# Side-chain replacements in a minibinder against a YtfJ family protein

The starting design was a helical minibinder of 89 residues that laid its first two helices against a YtfJ family protein. All structures and outcomes reported here were computed from a model and, though plausible, have not been verified by experiment.

Target sequence: MLFSVRSVRSLAVATLLLPFFASAHNFVVGERVSPMGIADRGELLEQQGKLSYQRWNSAQLTGKVRVVLYLAGRMSAKDENNAVIEAISAAKLPHDRYQTTTIINTDDAIPGSAIFVRNSIESSKKTSPWAQFVVDSLGAGQRAWQLKPGGSTVVVLDKTGAVRFAQEGALSPQQVQEVTALLHQLVS

Starting binder sequence: SDMEFFFFAKRVLEKVYDKIREQVEDEELYREFVRLFYEFGRALNAGDVEAAMRILRRILRFVEENGVQVVDERREADEVLSEIRRRRQ

Here is the predicted structure of the unmutated complex.
């Protein structure tokens, strides 16, 4: 006979094992990303040169093959994965079937720099209007996806929103090639 | 207004900030550092390179006065400041 104490301990242990900000992300190949929403700033929109922000959530990550880049609002985070960003640009993937989603965590920026990070994102949206840019002012994605502070994360989603690749930190050259090949396969 | 200065100075300050977070436990001292970083950000947003250079030097001096270990970061900051002086004169 199992006592209720064992059941309570098992339930409490499962609750306590929910990750805090551990080094391992929670993406699972074949599943959608953990749900999260960003209302404080949110998605950056550009319409005839005019910029605005709207509420965004991870349910919007369907319909196209996608790379999600989740970046701390630091230059070093962007630099960490420049190689895969450049490889995706060079692949010339069709915008009707592919989209890059860049989410920048401005809560994870150095003090006093959030204005520059936002200005850089706004400039990037104007030069790449087909890309999605999201400003995460409160770090909602870092918490929901259990990401380390300060870095960058690369996630590949198929058109149903299922994870096909995830890497926290810099991709190796072999991983850059893997992601590029996967994207070509998925958009076909 | 010099975008090259902005990139170099920001990169150096990211490293300096990490050392401050790592080594400063006194909350009031930490808040003083944070205030200096905000002053630097405001100077850059105004395009005031001279003020930004002065505030960067203040941050480095404040780091030294309070025993924060930033040897490599100090060398990088000095090279950025020297390069900017050369370009402006």
């Amino acid at each position: 006979m199992l006592f209720s104490v064992r059941s309570v301990r098992s339930l409490a242990v499962a609750t306590l094992l929910l990750p805090f900000f551990a080094s391992a992300h929670n993406f699972v190949v074949g599943e959608r990303v953990s749900p999260m929403g960003i209302a404080d700033r949110g998605e950056l929109l550009e319409q005839q040169g005019k910029l605005s922000y709207q509420r965004w959530n991870s349910a919007q990550l369907t319909g196209k093959v996608r790379v999600v880049l989740y970046l701390a609002g630091r230059m070093s985070a962007k630099d960490e994965n420049n190689a895969v960003i450049e490889a995706i640009s060079a692949a010339k993937l069709p915008h009707d079937r592919y989209q890059t989603t860049t989410i920048i965590n401005t809560d994870d920026a150095i003090p006093g720099s959030a204005i520059f990070v936002r200005n850089s994102i706004e400039s990037s949206k104007k030069t790449s209007p087909w890309a999605q840019f999201v400003v995460d002012s409160l770090g909602a994605g870092q918490r929901a996806w259990q990401l380390k502070p300060g870095g960058s994360t690369v996630v590949v989603l198929d058109k149903t929103g299922a994870v096909r690749f995830a890497q926290e930190g810099a991709l190796s050259p072999q991983q850059v090639q893997e992601v590029t090949a996967l994207l070509h396969q998925l958009v076909s | 207004s010099d975008m090259e200065f902005f990139f170099f100075a920001k990169r150096v300050l990211e490293k300096v900030y990490d050392k401050i977070r790592e080594q400063v436990e006194d909350e009031e001292l930490y808040r003083e550092f944070v205030r200096l970083f905000y002053e630097f950000g405001r100077a850059l947003n105004a395009g005031d390179v001279e003020a930004a250079m002065r505030i960067l030097r203040r941050i480095l001096r404040f780091v030294e006065e309070n025993g924060v270990q930033v040897v490599d970061e100090r060398r990088e900051a000095d090279e950025v400041l020297s390069e900017i002086r050369r370009r402006r004169q």

On binder helix 1, Phe7 and Lys10 rested on target Met75, while Arg11 and Asp18 formed salt bridges with target Asp79 and Arg74, respectively. Between them, Glu14 hydrogen-bonded to target Met75 and Ser76. Binder Tyr17, Val34, Phe37 and Tyr38 gathered around the target loop from Ile110 to Gly112, and binder Leu44 met target Phe116. Each variant was compared with the parent sequence, meaning the best design up to that point.

## The target-facing side of helix 1

The first variant had aspartate in place of binder Glu14, which lay against target Arg74, Met75 and Ile110 and hydrogen-bonded to Ser76 and the backbone of Met75 and Ser76. It ranked worse and was set aside. The variant could not be placed reliably on the target, although a shorter side chain would plausibly struggle to reach all these partners.

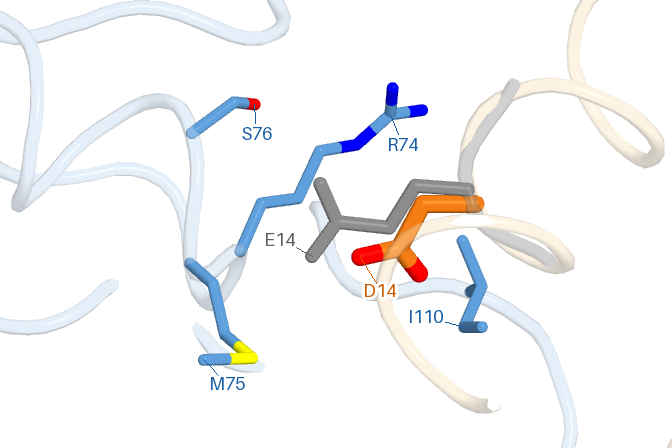
Aspartate (orange) in place of Glu14 (gray), overlaid on the parent's pose, with target Arg74, Met75, Ser76 and Ile110 in blue. Throughout, dashed lines are the polar contacts of just the one model drawn; some don't hold up in repeat predictions, and the text doesn't count them.

Leucine in place of binder Phe6 altered a residue with no consistent target contact. This variant scored far above the starting design and became the parent sequence. Leu6 also made no lasting contact, but binder Met3 and Phe7 now packed against target Phe116, and Glu14 gained a backbone hydrogen bond with target Arg74. Removing the bulky ring may have let helix 1 settle more closely.

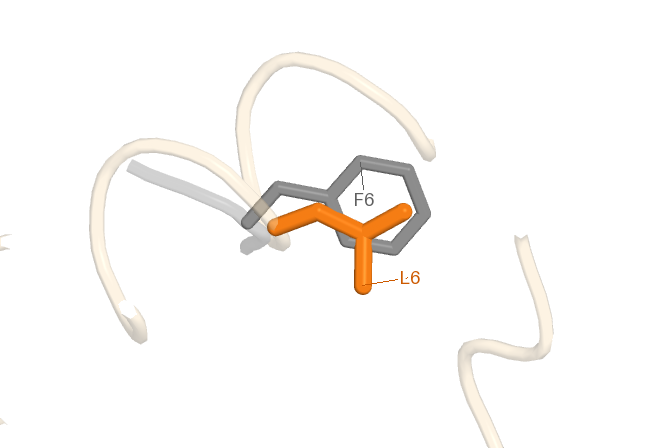
Leucine in place of Phe6, with no target residue near enough to be shown.

The next variant combined leucine in place of binder Lys10, which by then rested on target Phe116, with glutamate in place of Asp18, the partner of target Arg74. It ranked higher, and both replacements were kept. Leu10 contacted target Met75 and Phe116, Glu18 preserved the salt bridge, and binder Leu6 reached Phe116, although Glu14 lost its backbone bond with Arg74. Leucine probably suited this nonpolar patch better than lysine, but the two replacements were not tested separately.

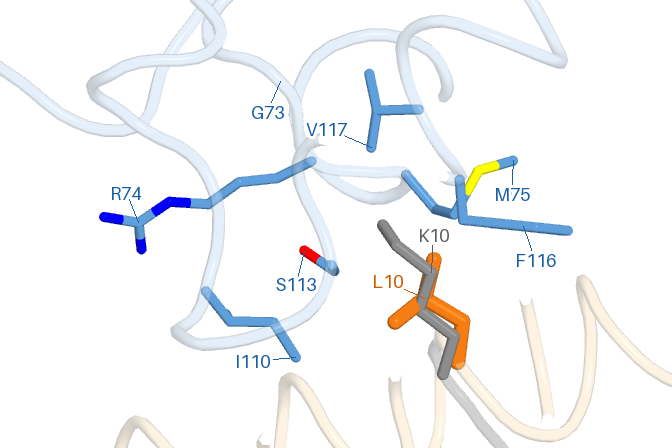
Leucine in place of Lys10, amid target residues including Met75, Ile110 and Phe116.

## Around the target's Ile110 loop

Tyrosine in place of binder Phe37 added a hydroxyl to a helix 2 ring that sat against target Pro111. The result was a far poorer predicted binder and was dropped. No dependable pose emerged, so the idea that the hydroxyl was costly to bury in a nonpolar contact remained conjecture.

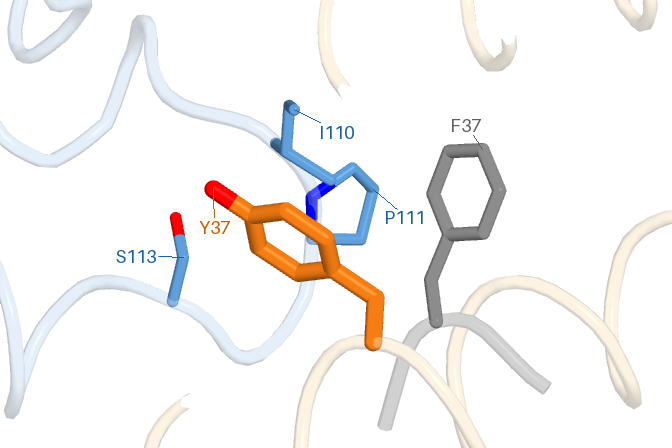
Tyrosine in place of Phe37, beside target Ile110, Pro111 and Ser113.

One turn along helix 2, asparagine was put in place of Gly41, which only grazed target Gly112. This variant ranked far lower, leaving the parent sequence unchanged. Asn41 hydrogen-bonded to the backbone of target Pro111 and pressed against Gly112 and Ser113. These added contacts may have reflected crowding where glycine had left room for the loop.

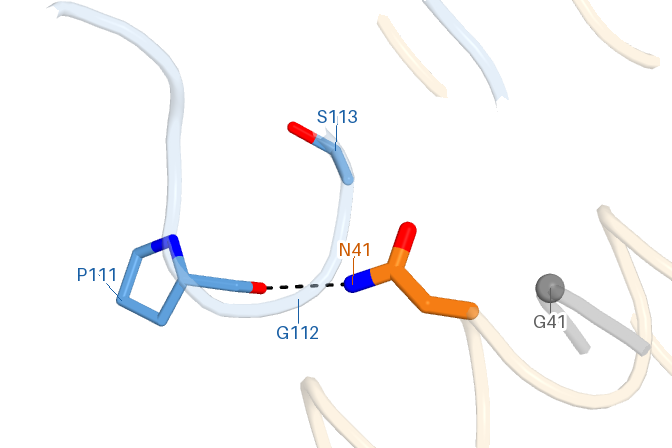
Asparagine in place of Gly41, with target Pro111, Gly112 and Ser113.

Alanine in place of binder Leu13 shortened a helix 1 side chain in marginal contact with target Ile110. The variant ranked better and was carried forward. Ala13 touched Ile110 just as lightly, so the contacts did not explain the gain; a small residue may simply have fitted more easily beside the loop.

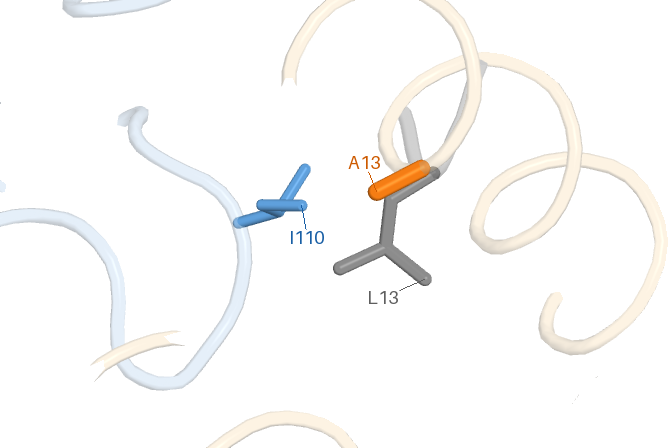
Alanine in place of Leu13 near target Ile110, with the earlier binder overlaid on the new pose.

## The two contact helices and their periphery

Asparagine in place of binder Glu14 shortened and neutralized the side chain that bonded to target Met75 and Ser76. It scored far below the parent sequence and was not retained. Asn14 kept only the packing against target Ile110, and binder Arg21 now lay near the similarly charged target Arg74. The lost hydrogen bonds and negative charge were the likely causes.

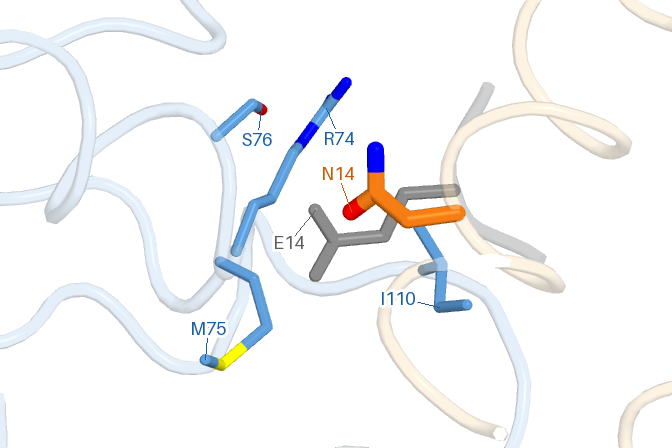
Asparagine in place of Glu14, with target Arg74, Met75, Ser76 and Ile110.

Two helix 2 replacements came together: alanine in place of Glu27, which had no stable target contact, and glycine in place of Leu44, which leaned on target Phe116. The pair ranked far worse and was discarded. Gly44 scarcely reached Phe116, and binder Asn45 traded its hydrogen bond to the Phe116 backbone for one to target Asn119. Lost packing and a more flexible helix were plausible reasons, though a contribution from Ala27 could not be excluded.

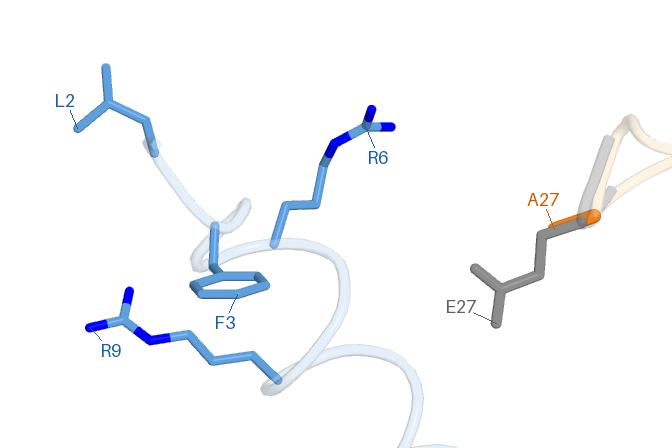
Alanine in place of Glu27, with target Leu2, Phe3, Arg6 and Arg9.

Phenylalanine in place of binder Tyr30 removed a hydroxyl from a helix 2 residue that did not regularly touch the target. The ranking was essentially unchanged, and tyrosine stayed. Phe30 formed no regular contact either, suggesting that the hydroxyl mattered little.

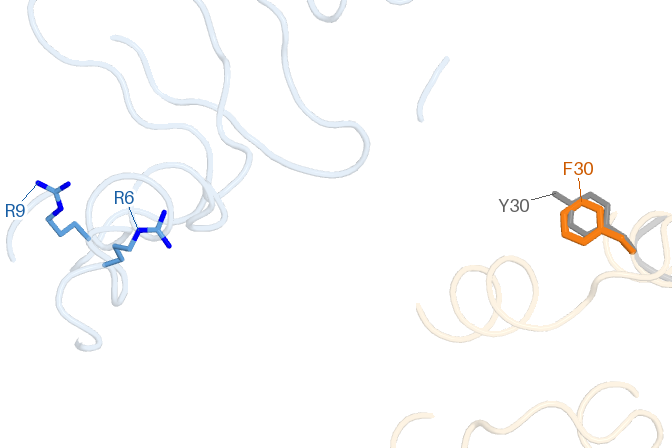
Phenylalanine in place of Tyr30, with target Arg6 and Arg9.

On helix 1, glutamate in place of Phe8 introduced a charge at a position with no lasting target partner. This variant ranked about level with the parent sequence and was not adopted. Glu8 likewise stayed out of the interface, which probably explained why so large a chemical change was tolerated.

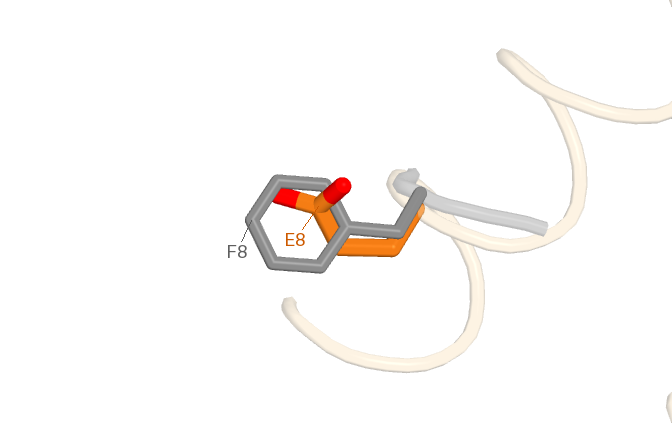
Glutamate in place of Phe8, with no target residue close enough to appear.

Aspartate in place of binder Glu14 was then tried in the current parent sequence, where glutamate still bonded to target Met75 and Ser76. It ranked lower, and glutamate was retained. Asp14 kept the bonds to Ser76 and the packing against target Arg74 and Ile110, but lost both its packing and its backbone bond with Met75. Binder Arg21 also came near Arg74. The acid appeared too short to serve the whole site.

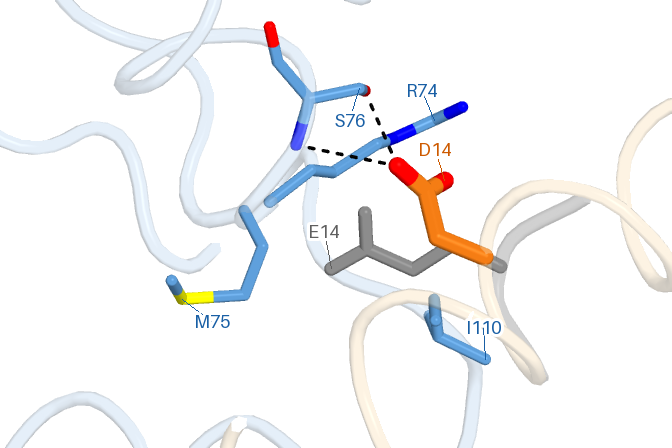
Aspartate in place of Glu14, alongside target Arg74, Met75, Ser76 and Ile110.

Another variant carried tryptophan in place of binder Arg11 and phenylalanine in place of Ala13. Arg11 had lain on target Met75 and paired with Asp79, while Ala13 had brushed target Ile110. This was a much poorer predicted binder, and neither replacement was kept. Trp11 made only glancing contacts and no salt bridge. Phe13 packed against Ile110, but binder Leu10 and Phe37 lost that residue, and Val34 lost target Pro111. The missing charge pair, crowding at the loop, or both could have been responsible.

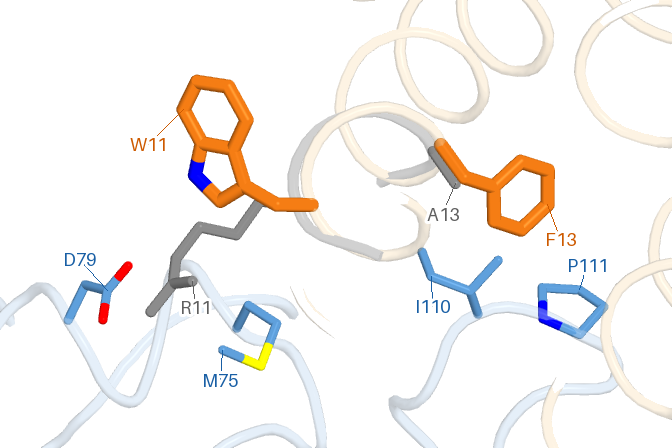
Tryptophan in place of Arg11 and phenylalanine in place of Ala13, with target Met75, Asp79, Ile110 and Pro111.

Methionine in place of binder Arg31 removed a helix 2 charge that had no persistent target partner. The variant scored about the same, so the parent sequence stood. Met31 found no partner either, consistent with a position that contributed little to the interface.

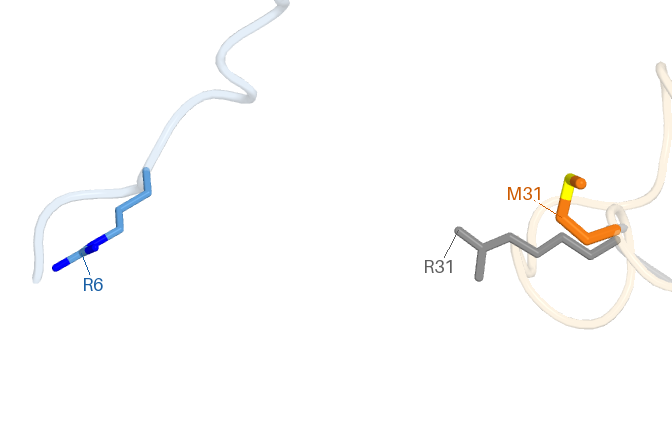
Methionine in place of Arg31, with target Arg6.

## The helix 2 contact with target Phe116

Alanine in place of Val24, a binder loop residue without a regular target contact, was paired with tyrosine in place of Leu44, which rested on target Phe116. The variant ranked far lower and was dropped. The binder shifted, Tyr44 made no stable contact, and Met3, Leu6 and Phe7 all left Phe116. Instead, binder Phe37 met Phe116 and Asn45 bonded to target Asn119. Tyrosine may have been too large for the site, but its effect was not separated from that of Ala24.

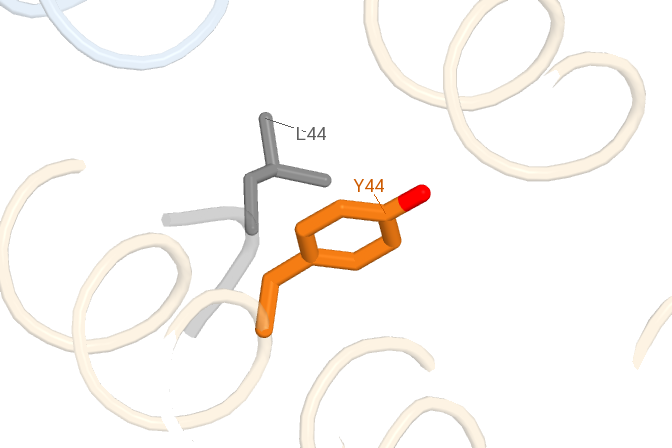
Tyrosine in place of Leu44, with the earlier binder overlaid on the new pose and no target residue near enough to draw.

Arginine in place of binder Leu44 changed the same contact with target Phe116, this time alone. It scored far below the parent sequence, and leucine stayed. Arg44 still lay against Phe116, but binder Asn45 lost its hydrogen bond to that residue's backbone. A long, charged side chain was probably a poor substitute for compact nonpolar packing.

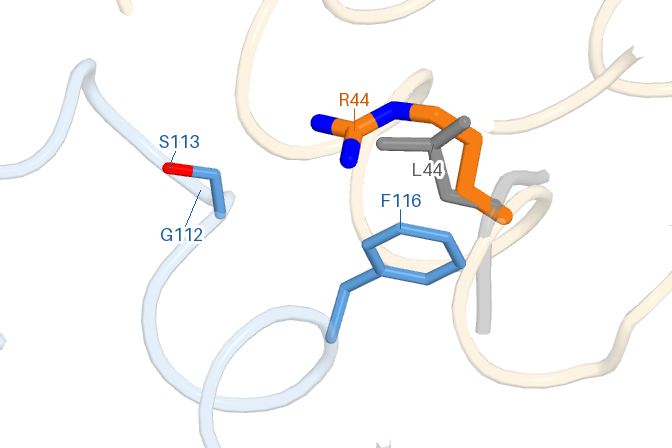
Arginine in place of Leu44, with target Gly112, Ser113 and Phe116.

## Helix 3 and the Met75–Ser76 site

Alanine in place of binder Val63 trimmed a helix 3 residue that made no consistent contact with the target. The variant ranked higher and became the parent sequence. Ala63 did not engage the target either, so the contacts offered no explanation, although an adjustment in the binder's own packing was possible.

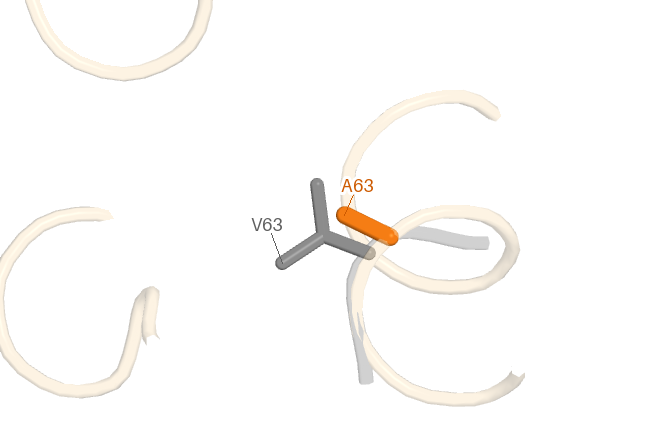
Alanine in place of Val63, with no target residue within drawing distance.

With Ala63 present, aspartate was put in place of binder Glu14, which still contacted target Arg74, Met75, Ser76 and Ile110. The variant ranked worse and was not kept. Asp14 formed a salt bridge with Arg74 and held the bonds to Ser76, but no longer reached Met75. Binder Leu10 lost target Ile110, Val34 lost target Pro111, and binder Arg21 approached Arg74. The new charge pair apparently did not compensate for the shorter reach.

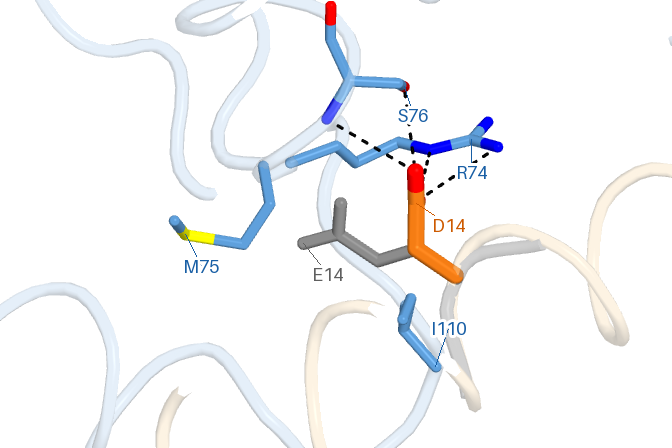
Aspartate in place of Glu14, with target Arg74, Met75, Ser76 and Ile110 and the earlier binder overlaid on the new pose.

## The interface as a whole

The best design carried leucine in place of both Phe6 and Lys10, alanine in place of both Leu13 and Val63, and glutamate in place of Asp18. It ranked far better than the starting design, and its interface was predicted with confidence.

Final binder sequence: SDMEFLFFALRVAEKVYEKIREQVEDEELYREFVRLFYEFGRALNAGDVEAAMRILRRILRFAEENGVQVVDERREADEVLSEIRRRRQ

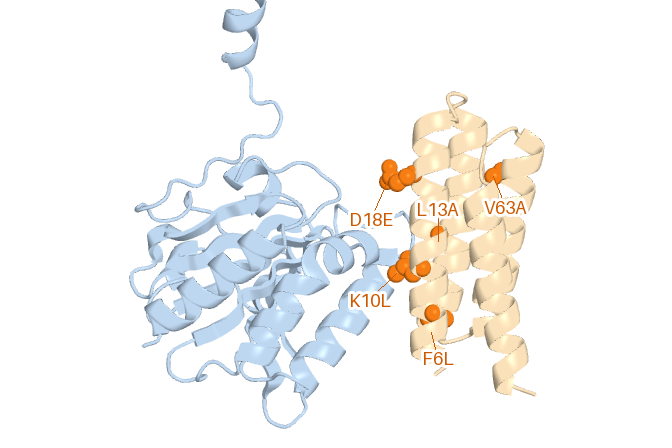
The final complex, with the target in pale blue, the binder in pale orange and side chains that differ from the start as orange spheres.

The predictions favored a nonpolar binder surface over target Met75 and Phe116, supplied by Met3, Leu6, Phe7, Leu10 and Leu44, with Asn45 bonding to the Phe116 backbone. Beside it, they favored glutamate at binder position 14, long enough to bond with both target Met75 and Ser76, flanked by Arg11 and Glu18 pairing with target Asp79 and Arg74. The target's Ile110 loop was best accommodated by binder Tyr17, Val34, Phe37 and Tyr38, with small residues at positions 13 and 41.

The predictions disfavored a shorter side chain at binder position 14, tyrosine at 37, asparagine at 41 and arginine at 44. Large aromatic residues at 11 and 13, and glycine or tyrosine at 44, also fared poorly, though only paired replacements tested them. Outside the direct contacts, the replacements at 8, 30 and 31 made little difference, whereas alanine was preferred to valine at 63.